Target sequence: MISRDEADRIARDYVAREFPPMEGAEDIVIDDAATIERPYGWLFTCATATYVRTRDPDQGLAGVGPLLILREDGRLIPYTSIYTNEAALREYEQQHGVELG

Starting binder sequence: PHTPLTNNVASYLDPGAPPEVRRLAERVIEILRSGRLDRDDAHRLVNPFAWAAIIILKAKSDERKQRIYEKALAGFERILREAAQ

Folding the sequences together gives this model.
Amino acid sequence: MISRDEADRIARDYVAREFPPMEGAEDIVIDDAATIERPYGWLFTCATATYVRTRDPDQGLAGVGPLLILREDGRLIPYTSIYTNEAALREYEQQHGVELG
Amino acid sequence: PHTPLTNNVASYLDPGAPPEVRRLAERVIEILRSGRLDRDDAHRLVNPFAWAAIIILKAKSDERKQRIYEKALAGFERILREAAQ
């Protein structure tokens, strides 16, 4: 079992490694306000730094989907931007036989 | 394999797509169709592609597009190398 703090570190480390800051580009960050917790883990939302600061829906395009971090072992399961947060959770739950009511 | 992902990558290809985006998309589709990546690594691959494509579409110089293209390709190579381990 990992803690929420460890899950946060895993997600931030992944974003820093996969989407490092680049001149002329908006940074990709974790939108902490959008994090969803489930008994099996945490779903983190990637967003542009501009969107997190302004909440302007016209500035939300990052191209990067949500990241599910499993509580049991810290495994990171990436999703692409075609997934809503709810769709990613539903797919994980269906594929792993999880019933949360 | 990975048909929903190849469809997503192909959605970045319209008649006006910069050559750098086309070349990245074609490489990613080739990798996905090769069957070398499992589900998680395939999704890991598509995210940096999509991010790079968005940056290239906004880039104002060919030099910047080329730098972003090269960095994205290096990232694809790293993902392939790590997946083979």

The target is an Immunity protein 35 domain-containing protein from Actinomycetes, possibly just one domain of it, and the binder is an 85-residue minibinder. The site on the target combines nonpolar loop residues (F19, P20, M22, L61 to G65), a strand and loop running from R75 to Y83, and the charged helix residues R17 and E18. The binder faces it mainly with helix 3, helped by helix 4.

All structures and outcomes here are computed predictions, with no assay behind them. Each candidate mutates the baseline, the best binder so far, and is compared with it.

The first candidate is R64Q, in helix 4, where the arginine only grazes the target's E23. It comes out ahead in the prediction and becomes the baseline. The glutamine brushes the target's E23 and G24, too small a change to explain the gain.

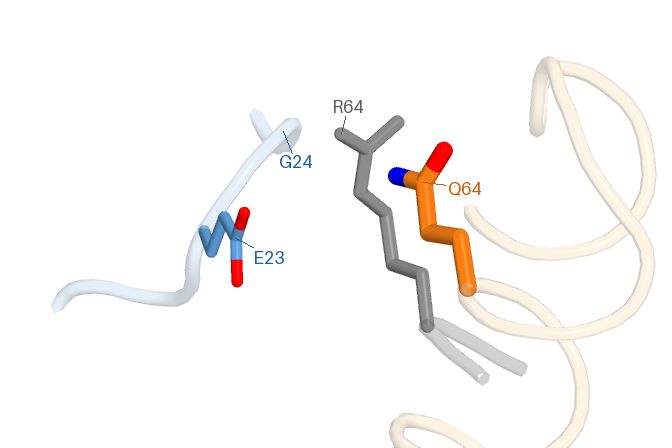
R64Q near the target's E23 and G24, with the old side chain gray, the new one orange and target residues blue. The close-ups each come from a single predicted structure, whose polar contacts are dashed; the text goes by what most predictions agree on, which may be fewer bonds.

Next, N8M, N47F and K71L arrive together. N8 rests on the target's I82, and K71 on its M22. N47, in the middle of helix 3, touches the target's F19 and V64 and hydrogen-bonds to the backbone of G65 and Y79. This candidate falls far behind, and no reliable bound arrangement emerges. A ring may be too bulky at 47, though the three mutations can't be separated.

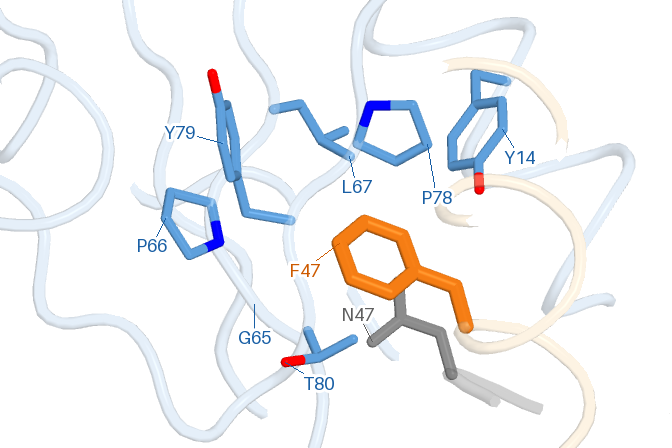
N47F among the target's Y14, G65, P78, Y79 and T80.

I54T alters a helix 3 residue that lies against the target's L61 and A62. The prediction puts it behind. Threonine makes no lasting contact, probably because a shorter, more polar side chain covers this nonpolar patch poorly.

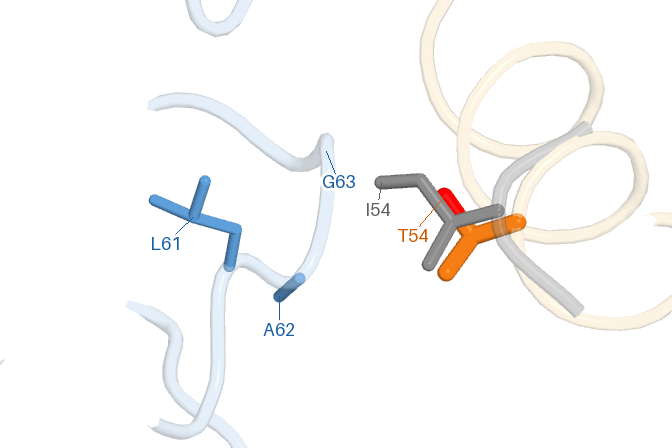
I54T beside the target's L61, A62 and G63.

N47Q lengthens the side chain that bonds to the target's G65 and Y79 by one carbon, keeping its amide. It comes out far behind, and the binder can't be placed with confidence. With the chemistry so similar, lack of room is the likely cause.

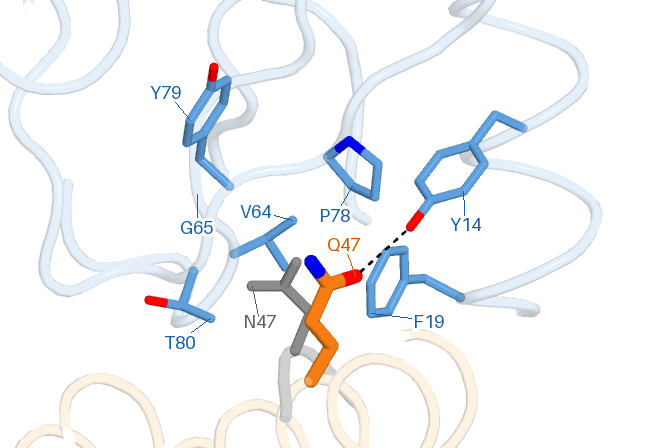
N47Q with the target's F19, V64, G65 and Y79.

The next candidate combines A17S, I55L and K71A. The binder's A17 sits in a loop with no stable target contact, while I55 meets the target's A25 and K71 its M22. The trio comes out ahead, and all three join the baseline. S17 stays off the interface, L55 still meets A25, and A71 only skims M22. Leucine and alanine both favor helices, which may help, but no single mutation can take the credit.

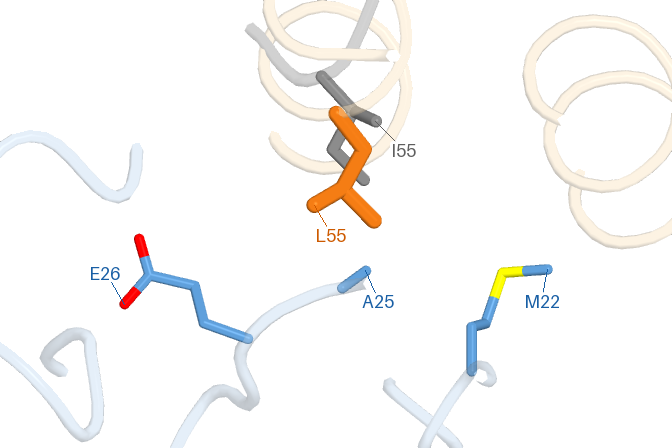
I55L near the target's M22, A25 and E26.

W51F shrinks a helix 3 ring that, in this baseline, spreads across the target's F19, E26, I28, T48 and A62. In the prediction it lands far behind. Phenylalanine holds on to only F19 and I28, suggesting that this pocket needs tryptophan's breadth.

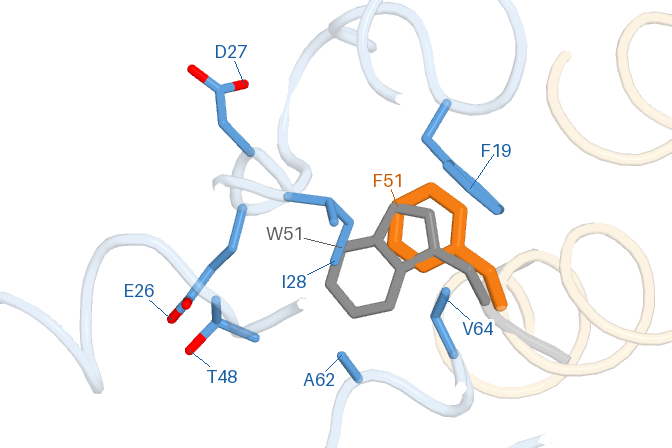
W51F amid the target's F19, E26, I28, T48 and A62.

P48R replaces a helix 3 proline that leans on the target's F19. It comes out ahead and is carried forward. Arginine keeps the F19 contact, and the binder's W51 now reaches the target's P20. Removing proline may relax the helix, and a positive charge may suit the target's nearby E18, although this model shows no salt bridge between the two.

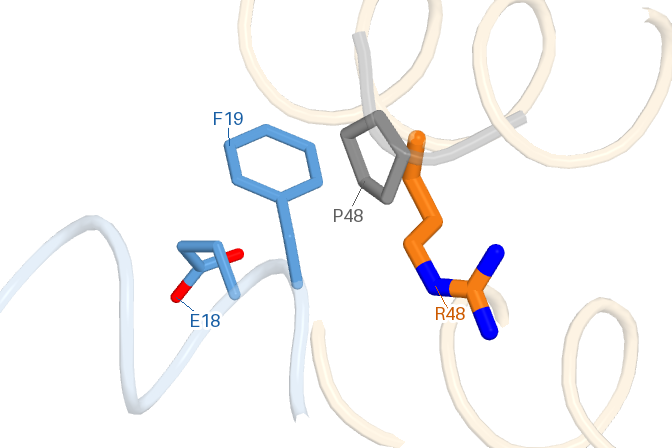
P48R beside the target's E18 and F19.

N47S, A50F and I54A then change three helix 3 residues: the asparagine bonded to the target's backbone, the alanine against its G63, and the isoleucine on its L61 and A62. The result is about level, so the baseline stays. S47 retains only F19 and A54 hardly reaches A62, but F50 extends from G63 to the target's T80 and I82. That added packing may offset the losses.

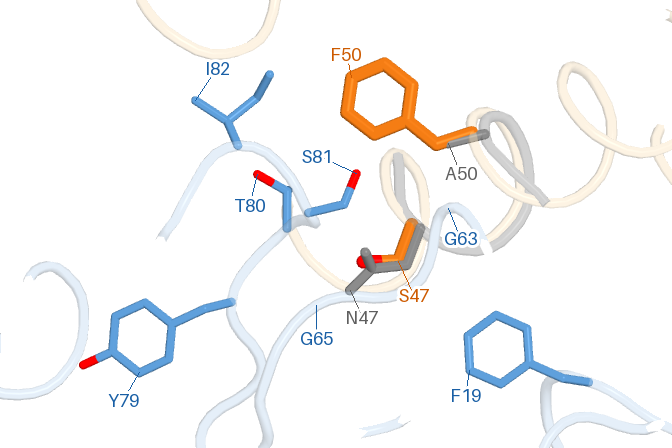
N47S and A50F with the target's F19, G63, G65, T80 and I82.

Another helix 3 set is N47D, R48Q and I54L. Beforehand, N47 bonds to the target's G65 and Y79, R48 touches its F19, and I54 covers its L61 and A62. The prediction leaves this candidate far behind. D47 loses the Y79 bond, Q48 trades F19 for hydrogen bonds to the target's E18, and L54 packs much as isoleucine does. Tucking a negative charge against nonpolar residues and backbone at 47 could be costly, but that mutation isn't tested alone.

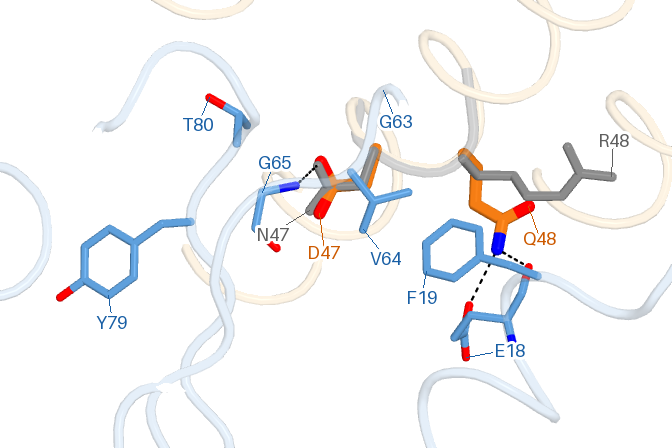
N47D and R48Q near the target's E18, F19, V64, G65 and Y79.

R44A trims an arginine that packs against the target's Y14 and forms a salt bridge with its E18, while lying near its positive R17. The candidate roughly ties with the baseline. Alanine just brushes the target's Y14 and P78, so perhaps the lost attraction and the relieved repulsion cancel.

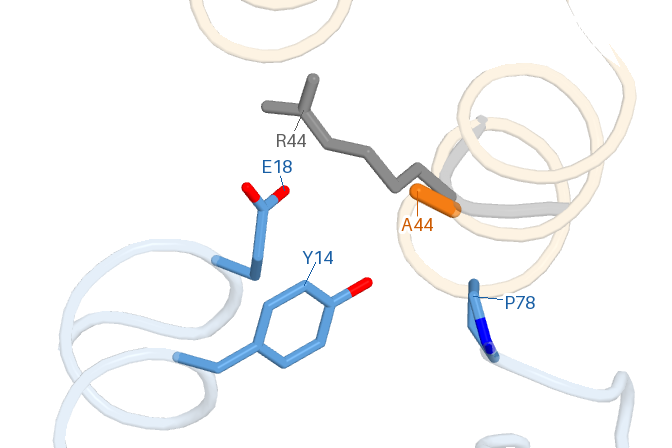
R44A with the target's Y14, E18 and P78.

D40G, R44D and L55F follow. D40 pairs with the target's R75 and rests on its P78, R44 pairs with its E18, and L55 touches its A25. Together they come out far behind. G40 gives up the salt bridge, D44 hydrogen-bonds to Y14 but puts a negative charge beside E18, and F55 adds contact with the target's E26. The binder's N47, W51 and I54 each lose some packing too. Since alanine is tolerated at 44, losing that arginine is an unlikely explanation by itself. Charge repulsion, a helix loosened by glycine or the bulkier F55 could each contribute.

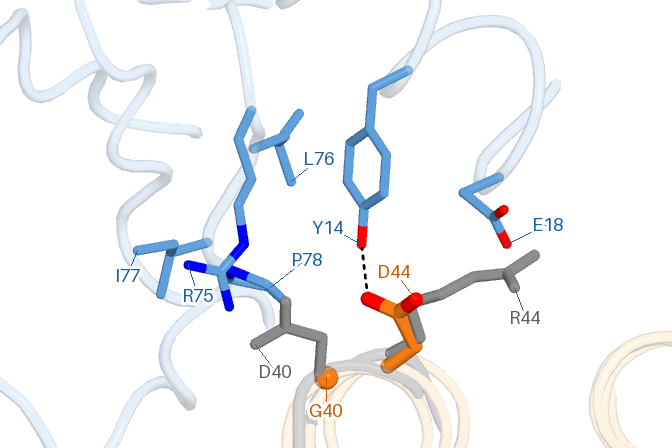
R44D and D40G facing the target's Y14, E18, R75 and P78.

N47S now appears alone, replacing the amide that bonds to the target's G65 and Y79. It finishes about even in the prediction. Serine touches only F19, while the binder's R39 gains a salt bridge to the target's E91. The backbone bonds therefore seem dispensable, and the setbacks at 47 more likely reflect excess size or charge.

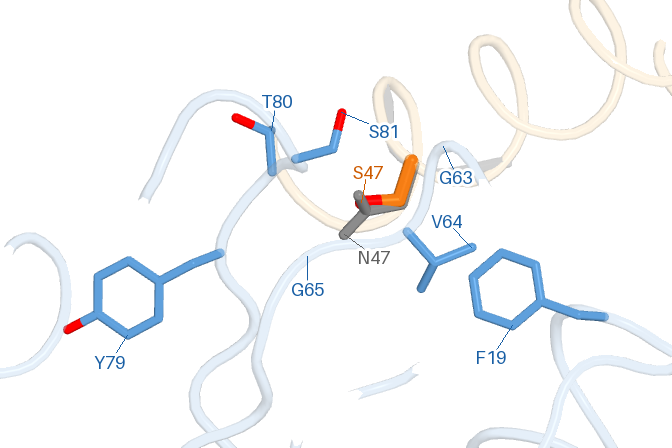
N47S near the target's F19, V64, G65 and Y79.

R78N changes a helix 4 arginine that forms a salt bridge with the target's E18. It comes out neither ahead nor behind. Asparagine has no steady contact, but the binder's R48 picks up a bridge to E18 and may be standing in.

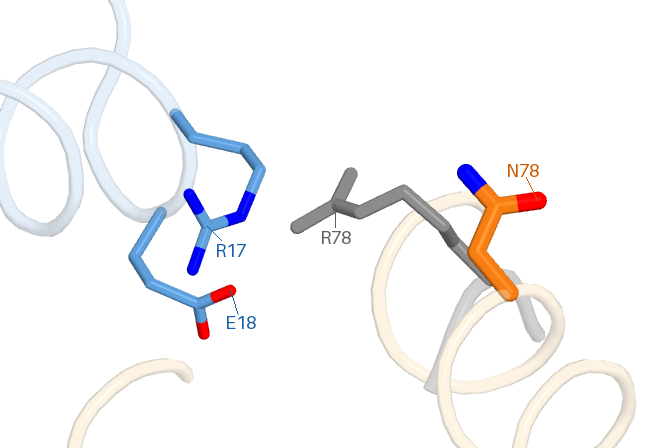
R78N opposite the target's R17 and E18.

R23A, Q64E and A71Q come as a group. The binder's R23, in helix 2, has no regular target contact, Q64 grazes the target's E23 and G24, and A71 skims its M22. The prediction is essentially unchanged. A23 remains off the interface, E64 brushes G24, and Q71 packs against M22 as the binder's W51 lets go of it. These outlying positions appear tolerant.

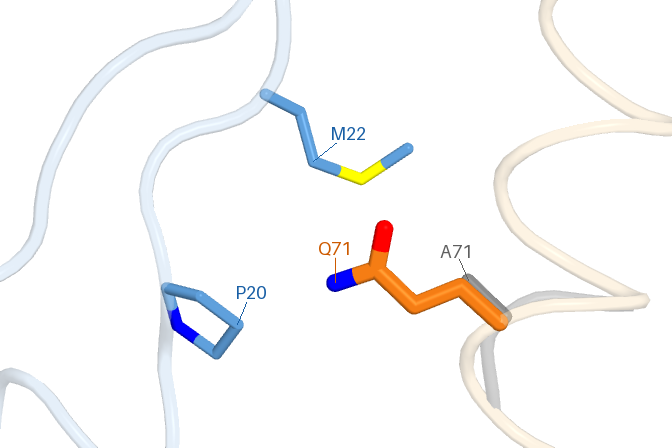
A71Q beside the target's P20 and M22.

R39K swaps a helix 3 arginine that hydrogen-bonds to the backbone of the target's P78. This is a draw with the baseline. Lysine forms a salt bridge with the target's E91 instead, and the binder's H43 takes over the P78 bond, which may explain the even result.

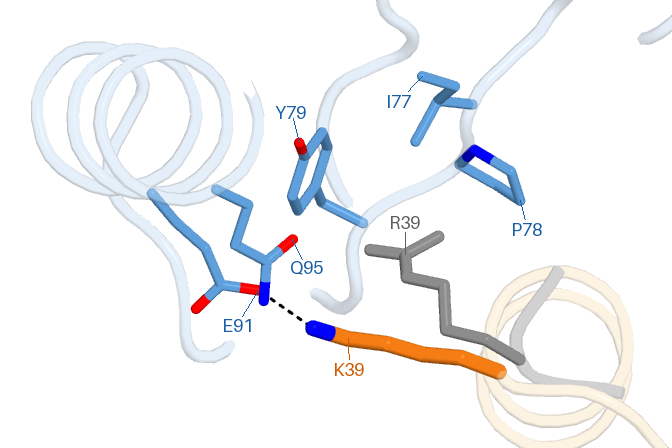
R39K with the target's P78, Y79 and E91.

R48K exchanges the arginine on the target's F19 for another long, positive side chain. It comes out about level. Lysine turns to the target's E18, making a salt bridge and a backbone hydrogen bond, so either basic residue seems to serve here.

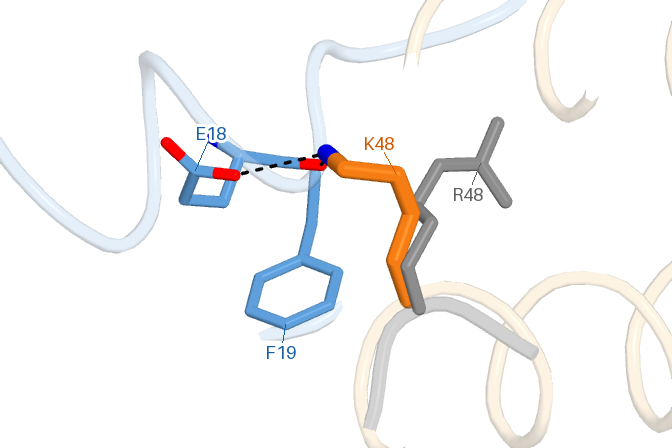
R48K next to the target's E18 and F19.

The best design is the baseline carrying A17S, P48R, I55L, R64Q and K71A. It comes out far ahead of the start in the prediction, with a confidently modelled interface.

Final binder sequence: PHTPLTNNVASYLDPGSPPEVRRLAERVIEILRSGRLDRDDAHRLVNRFAWAAILILKAKSDEQKQRIYEAALAGFERILREAAQ

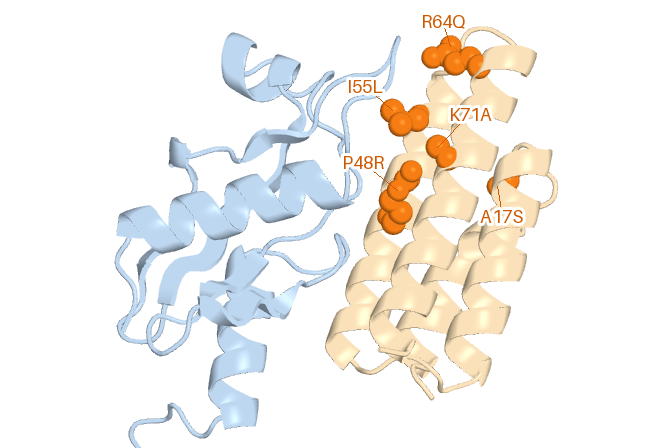
The final complex, with the target pale blue, the binder pale orange and side chains that differ from the start as orange spheres.

The predictions favor a binder whose helix 3 carries the interface. They call for tryptophan at 51, against the target's F19 and I28, and a sizeable nonpolar residue such as isoleucine at 54, over its L61 and A62. Position 47 suits a small, neutral side chain, asparagine or serine, and 48 does better with arginine or lysine than with proline.

Around that core, the favored design keeps the binder's H43 and V46, untested here, on the target's T80, along with D40 paired to the target's R75 and L55 on its A25. Positive charge near the target's E18 appears welcome, though the binder's R44 and R78 can each be spared individually. The predictions argue against enlarging 47, shrinking 51 or placing threonine at 54. Less certainly, since the evidence comes from combined mutations, they also discourage aspartate at 44 or 47 and glycine at 40.